The target was the secondary thiamine-phosphate synthase enzyme YjbQ from an Omnitrophica bacterium, and the binder was a nanobody; residues are numbered sequentially along each chain as shown.

Target: MHRIKVKTHKRDEIIDLTRDLQAWLNEEDARSGILVVYSPHTTAAISVNENYDPDVKSDMLCFLKGLVPQNSGFAHAEGNSDSHIKGGLFNFSQTFIVEDGRLMLGQWQGIYFMEFDGPRSREVWVKFIADG

Starting nanobody: QVQLVESGGGLVQVGGSLRLSCVVSGSTFSDNIVGWYRQAPGKRREMVADIWYDGDTLYAGSVKGRFTISRDNAKKTSYLQMNNVKPEDTGVYYCRLDGGYSYWGQGTQVTVSS

Computed backbone of the complex, before any changes:
Amino acid sequence: MHRIKVKTHKRDEIIDLTRDLQAWLNEEDARSGILVVYSPHTTAAISVNENYDPDVKSDMLCFLKGLVPQNSGFAHAEGNSDSHIKGGLFNFSQTFIVEDGRLMLGQWQGIYFMEFDGPRSREVWVKFIADG
Amino acid sequence: QVQLVESGGGLVQVGGSLRLSCVVSGSTFSDNIVGWYRQAPGKRREMVADIWYDGDTLYAGSVKGRFTISRDNAKKTSYLQMNNVKPEDTGVYYCRLDGGYSYWGQGTQVTVSS
Repeated sequence: MHRIKVKTHKRDEIIDLTRDLQAWLNEEDARSGILVVYSPHTTAAISVNENYDPDVKSDMLCFLKGLVPQNSGFAHAEGNSDSHIKGGLFNFSQTFIVEDGRLMLGQWQGIYFMEFDGPRSREVWVKFIADG
Repeated sequence: QVQLVESGGGLVQVGGSLRLSCVVSGSTFSDNIVGWYRQAPGKRREMVADIWYDGDTLYAGSVKGRFTISRDNAKKTSYLQMNNVKPEDTGVYYCRLDGGYSYWGQGTQVTVSS
């Protein structure tokens, strides 16, 4: 298992992990198999979405802030139930195909870390499972 | 059982300095991210500083350049050096240990007075 450090600087933030993940696969000489990408955080998730138009990311964050407002009368003592709910609307684990040493993504796909309770020092856990 | 005990809080004058300590027991500590958070009355708990197991740090913008987080893995202790304190630094300061599970201390009060 490998740990990728992620520094976040806003309460809600999307960070593109794709280049870091590909770089790690290259360092490991990972040729063919499955890459597991896992968020061990209850308030941050892993997603796949468009990696070209930055407006897609800003539109997503804007919508989610409206969908689950922070000031919604939640009981949780830390005051971040909105962050837990938004994290739970996404996946904490994603799997990806690796062939010929490359992440097999569609032309417009990026792999994203979805921060909902920043600023924070975060980790993404990754594991490569090679073909037999 | 993991326990976090903060100390070093108290009354400090504007522009002064204070050092907080967090002693951790029941954990390996050296594999964890340690953080300091604060909460003023009526406000949500906010991140002040984080330090990774290898000494890499992250600071909230409001404290960068004034506060310094450090850790001593042999003593299982994290320190928060607070310099040039301001009235907005008043609040309860919590130590957090993060390594898959999140553990919190009970907090130590810091009060900045003129």

The structures and the binding effects described here were all computed, and however plausible they appear, none has been confirmed by measurement.

The first step took the mutation D50F, in the second complementarity-determining loop (CDR2) of the nanobody. In the starting design, the side chain of D50 hydrogen-bonded to both the backbone and the side chain of the target's S121, and also packed against that residue. The sequence containing D50F was predicted to bind the target far more loosely, so the starting design was retained. The model gave no reliable placement for F50, and its new contacts could not be read. A likely reason is the loss of the small, charged carboxylate, since phenylalanine has no polar group with which to replace those hydrogen bonds.

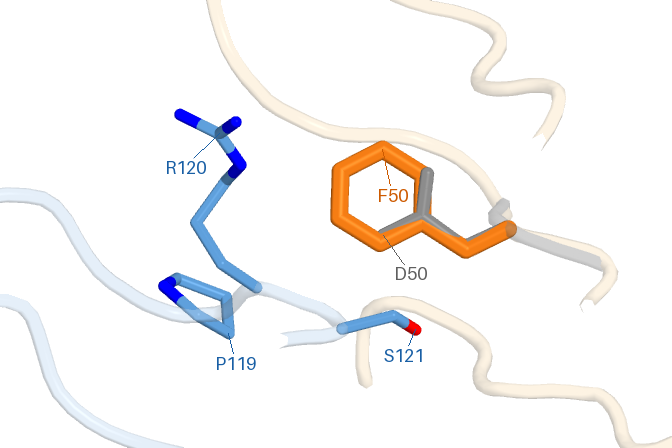
Close-up of D50F, with the old side chain in gray, the new one in orange and the target's P119, R120 and S121 in blue; the variant is laid onto the earlier design's pose. Each close-up shows one of several predicted models, with close polar atoms joined by dashes; a bond that most other predictions lack is treated as absent in the text.

The second step combined two CDR2 mutations, Y53W/L58F. Y53 had packed on the target's R3 and E123 and hydrogen-bonded to E123, while L58 had packed on K7 and R120. With Y53W/L58F, predicted binding came out stronger than for the best design so far, and both mutations were carried forward. W53 now packed on K5 as well as R3 and E123, and F58 spread over K7, T8, H9, R120 and S121. There were losses too: the framework residue Y37 no longer touched R120, and D56 gave up its salt bridge with K7, though it kept the one with K5. The larger aromatic surface probably outweighed these losses, but the step could not show how much each mutation contributed.

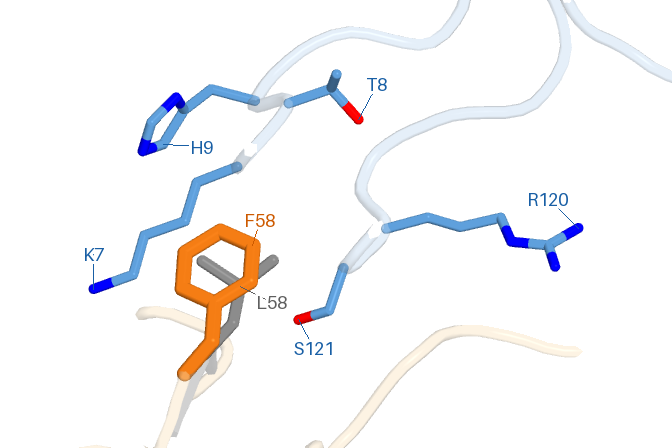
Close-up of L58F with the target's K7, T8, H9, R120 and S121.

The third step, D31N/G100S, changed one residue in CDR1 and one in CDR3. D31 made a hydrogen bond to the target's R3 through its backbone, and G100 lay at the edge of the interface, in only slight contact with P40. Our model suggested that D31N/G100S hinders recognition of the target, a plain loss rather than a large one, and neither mutation was kept. N31 preserved the backbone hydrogen bond to R3. S100 made only marginal contact with P40 and W125, while F58 lost its packing on T8, R120 and S121. That shrinkage around F58 may account for the poorer prediction, although the pair left open which mutation was responsible.

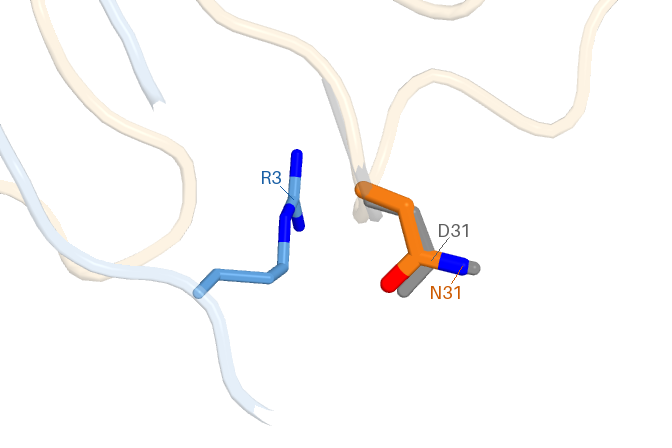
Close-up of D31N with the target's R3.

The fourth step returned to CDR2 with D54P. D54 formed a salt bridge with the target's K5. As a variant of the best design so far, D54P received a predicted verdict of strongly destabilizing for binding, and D54 was retained. The modelled complex was too uncertain for any contacts of P54 to be described. Proline carries no charge, so the most economical inference is that the attraction to K5 was lost.

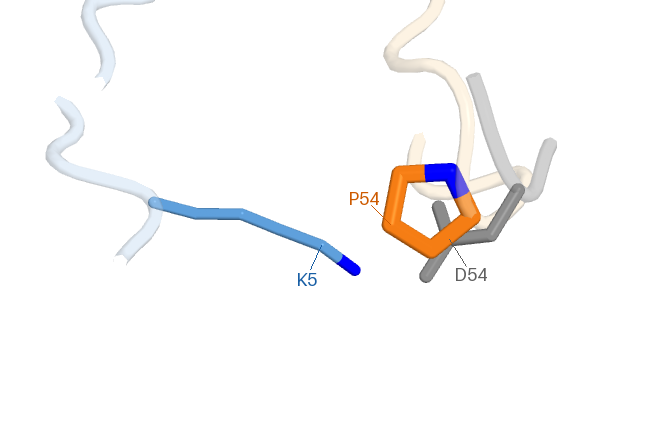
Close-up of D54P with the target's K5, the variant laid onto the earlier design's pose.

The fifth step tested D56Q, two positions further along the same loop. In the best design so far, D56 also formed a salt bridge with K5 of the target. For D56Q, predicted binding deteriorated sharply versus the best design so far, and the aspartate stayed. Again no dependable arrangement emerged from which to read the contacts of Q56. Glutamine is polar but uncharged, which suggests that polarity alone could not stand in for a negative charge beside this lysine.

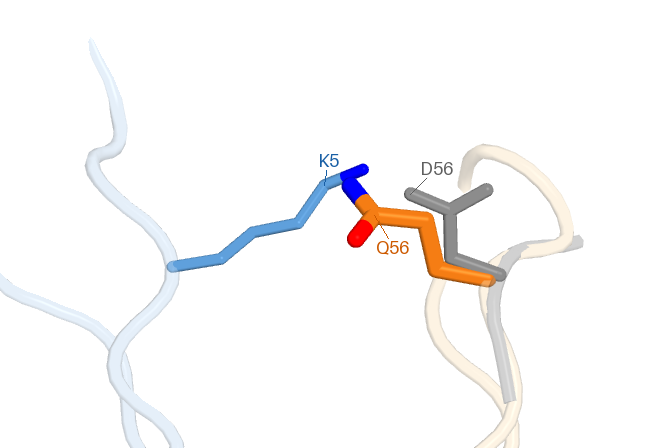
Close-up of D56Q with the target's K5, the variant laid onto the earlier design's pose.

The sixth step paired D50L with F58Y, both in CDR2. D50 still held S121 through its side-chain hydrogen bonds and packing, and F58 packed on K7, T8, H9, R120 and S121. The D50L/F58Y variant was predicted to show much weaker binding than the best design so far, and it was set aside. The model could not place either new side chain with confidence. Leucine, like phenylalanine before it, cannot form the hydrogen bonds that D50 made, which may explain much of the loss; the effect of F58Y could not be separated from it.

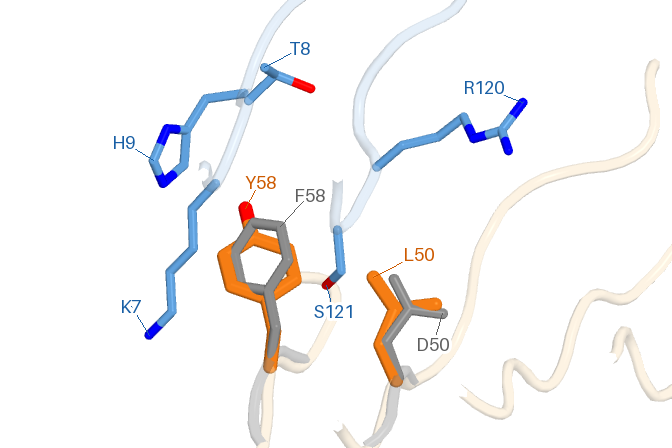
Close-up of D50L and F58Y with the target's K7, T8, H9, R120 and S121, the variant laid onto the earlier design's pose.

The seventh step was a single mutation in CDR2, W52F. W52 had packed on the target's K5, K7 and S121. The sequence containing W52F was predicted to bind the target more tightly, and F52 joined W53 and F58 in the best design so far. F52 packed on the same three residues as the tryptophan had. Around it, D56 regained a salt bridge with K7, and the backbone of T57 formed a hydrogen bond to K7. The smaller aromatic ring may have kept the packing while allowing its neighbours a better approach to K7.

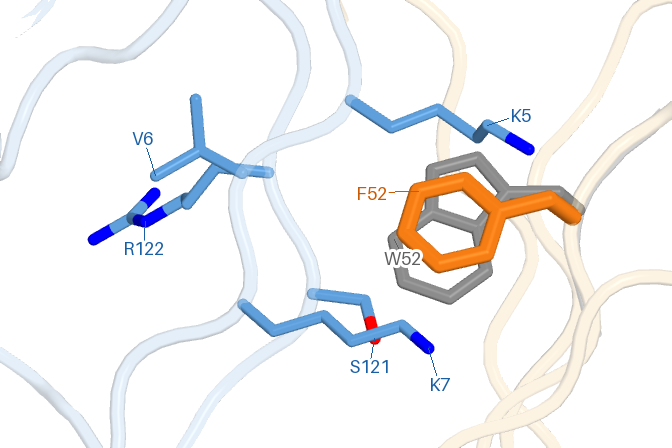
Close-up of W52F with the target's K5, V6, K7, S121 and R122.

The eighth step moved to CDR3 with S102D. S102 had made no more than passing contact with the target's R120. With S102D, predicted binding came out about equal to that of the best design so far, and the mutation was not carried forward. The contacts did change: D102 formed a salt bridge with R120, but it also sat close to E78, another negative charge. W104 gained a hydrogen bond to E78, while R44 lost its side-chain hydrogen bond to the backbone of G79. The new attraction was plausibly offset by the repulsion and the lost hydrogen bond.

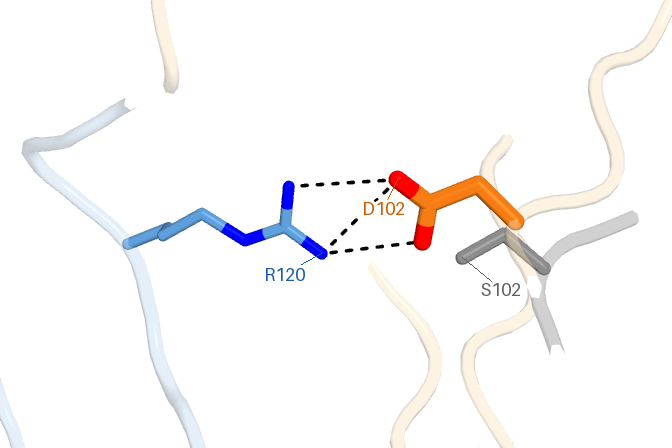
Close-up of S102D with the target's R120.

The ninth step, D50K/F58Y, again altered the aspartate that hydrogen-bonded to S121 and the phenylalanine that packed across K7, T8, H9, R120 and S121. Our model suggested that D50K/F58Y strongly hinders recognition of the target, and both original residues were kept. Neither K50 nor Y58 could be assigned trustworthy contacts. Lysine reverses the charge at position 50 on a site already rich in lysine and arginine, so repulsion is a reasonable suspicion, with the share of F58Y once more unresolved.

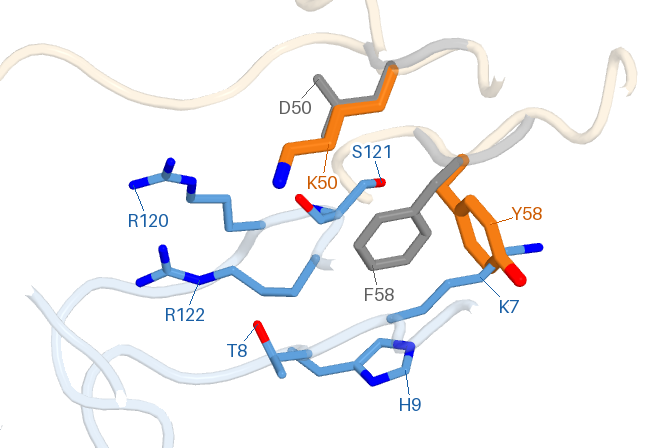
Close-up of D50K and F58Y with the target's K7, T8, H9, R120, S121 and R122, the variant laid onto the earlier design's pose.

The tenth step, F52W/W53Y, restored the starting residues at two adjacent CDR2 positions while leaving F58 in place. F52 packed on K5, K7 and S121 of the target, and W53 on R3, K5 and E123. The predicted verdict on F52W/W53Y was strongly destabilizing for binding, so F52 and W53 were retained. W52 recovered the same three contacts, but Y53 packed only on R3. D56 lost its salt bridge with K7 and I33 its packing on R122, whereas Y37 gained a hydrogen bond to R120. The reduced aromatic contact at position 53 probably mattered, though this pair could not isolate it.

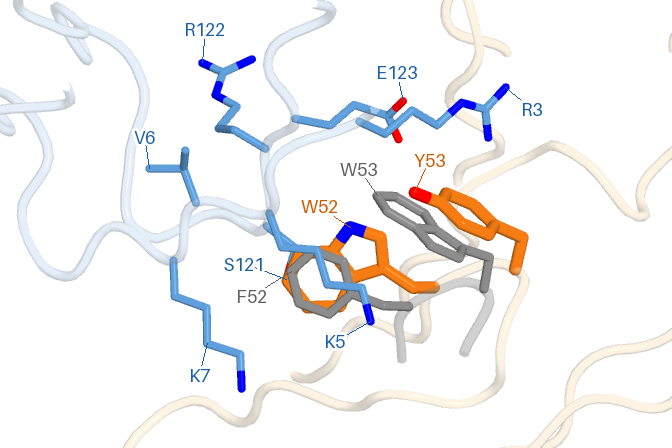
Close-up of F52W and W53Y with the target's R3, K5, V6, K7, S121, R122 and E123.

The eleventh step made W53Y alone, with F52 left in place. W53 packed on the target's R3, K5 and E123. For W53Y, predicted binding deteriorated sharply versus the best design so far, and the tryptophan was kept. Y53 packed only on R3, and a new salt bridge between R96 of the nanobody and E78 of the target did not compensate. The smaller tyrosine ring apparently covered too little of this patch. Because this mutation alone brought a large predicted loss, it may also explain much of the preceding result.

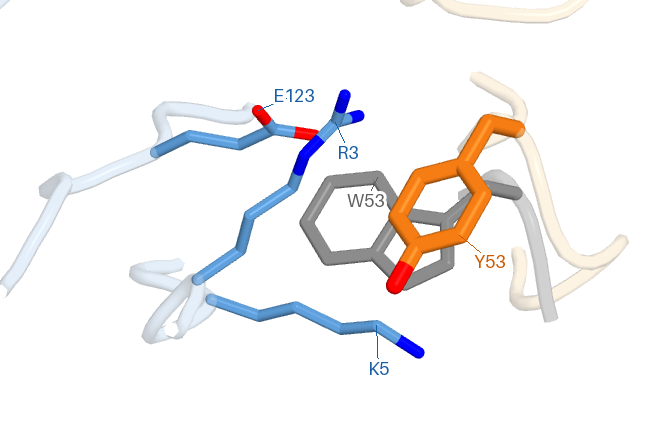
Close-up of W53Y with the target's R3, K5 and E123.

The twelfth step was D56A. D56 now formed salt bridges with both K5 and K7 of the target and packed on K5. The D56A variant was expected to show much weaker binding than the best design so far, and D56 was kept. A56 retained only a faint contact with K5. Alanine has neither the charge nor the reach of aspartate, and the result agreed with that of D56Q in pointing to the negative charge.

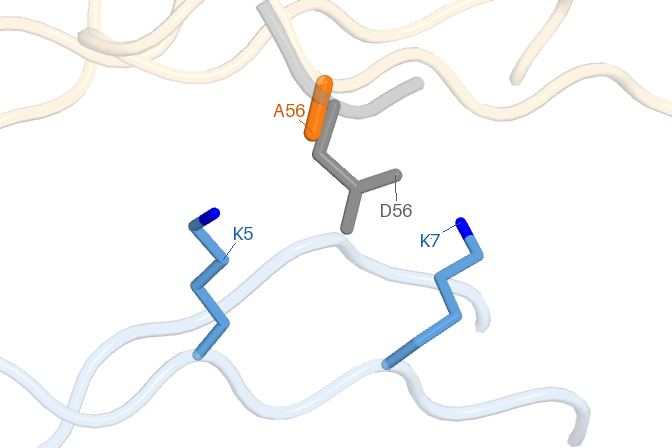
Close-up of D56A with the target's K5 and K7.

The thirteenth step revisited CDR1 with D31N, this time without a companion mutation. D31 contacted the target's R3 through a backbone hydrogen bond. The sequence containing D31N was predicted to bind the target with unchanged tightness, and D31 was left as it was. N31 made the same backbone hydrogen bond, which probably explains why the change of side chain had so little effect. The loss seen earlier with D31N/G100S therefore seems more likely to have come from G100S or from the combination, although G100S was never tested alone.

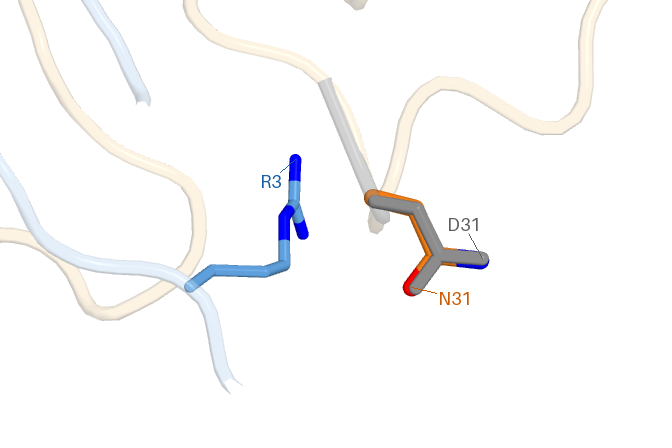
Close-up of D31N with the target's R3.

The fourteenth step combined D50Y with F52M in CDR2. D50 hydrogen-bonded to and packed on S121 of the target, and F52 packed on K5, K7 and S121. With D50Y/F52M, predicted binding came out far below that of the best design so far, and neither mutation was adopted. The prediction was too unsure to show what Y50 and M52 touched. Tyrosine is polar but bulky and lacks the carboxylate, a likely handicap at position 50; the contribution of F52M remained unknown.

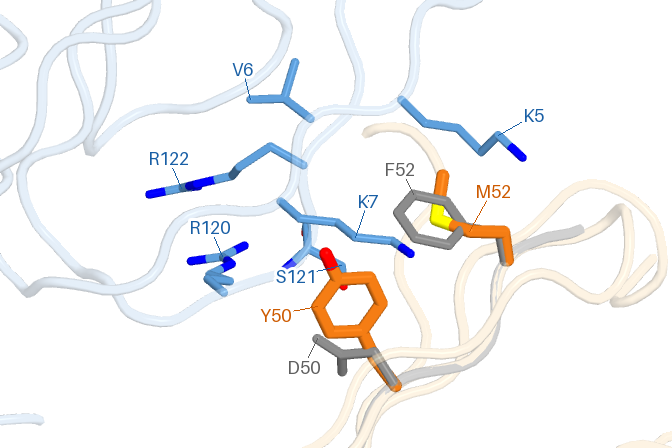
Close-up of D50Y and F52M with the target's K5, V6, K7, R120, S121 and R122, the variant laid onto the earlier design's pose.

The fifteenth step was the conservative CDR1 mutation I33V. I33 packed on the target's S121 and R122. Our model suggested that I33V hinders recognition of the target, again a plain rather than a large loss, and the isoleucine was retained. V33 made only slight contact with S121 and E123. Valine is slightly smaller, and the lost packing probably reflected that difference.

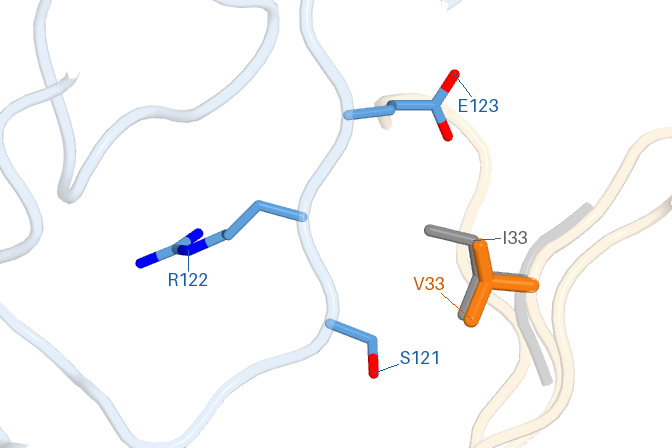
Close-up of I33V with the target's S121, R122 and E123.

The best design overall was thus the one reached at the seventh step, which carried W52F/Y53W/L58F. Its predicted binding was far stronger than that of the starting nanobody, although its modelled interface commanded only moderate confidence.

Best design: QVQLVESGGGLVQVGGSLRLSCVVSGSTFSDNIVGWYRQAPGKRREMVADIFWDGDTFYAGSVKGRFTISRDNAKKTSYLQMNNVKPEDTGVYYCRLDGGYSYWGQGTQVTVSS

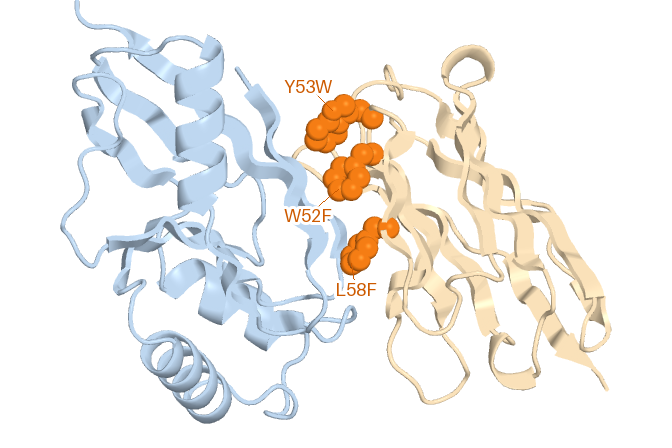
The whole final complex, with the target in pale blue, the binder in pale orange and the side chains that differ from the start shown as orange spheres.

Taken together, the predictions favor a binder that meets this basic surface of YjbQ with a CDR2 combining acidic and aromatic side chains. Aspartates at 54 and 56 suited K5 and K7, and each uncharged replacement tried there brought a large predicted loss. Position 50 favored aspartate, which hydrogen-bonded to S121; phenylalanine was predicted to be far worse there on its own, as were leucine, lysine and tyrosine in combination with other mutations. Between these acids, the predictions favored phenylalanine at 52 over tryptophan, and tryptophan at 53 over tyrosine, the latter probably for its broader packing on R3, K5 and E123. Phenylalanine at 58 covered a wide patch from K7 to S121, but its benefit was never separated from that of W53, and tyrosine there was tried only alongside changes to D50.

Outside CDR2, isoleucine at 33 was preferred to the smaller valine, whereas position 31 tolerated asparagine, probably because its contact with R3 ran through the backbone. An added acid at 102 gained R120 but approached E78, with no net predicted benefit. The changes to avoid, on these predictions, are therefore those that remove the negative charges facing the lysines, replace D50, or trim the packing at 33 and 53. G100S also warrants caution, though the evidence against it is indirect.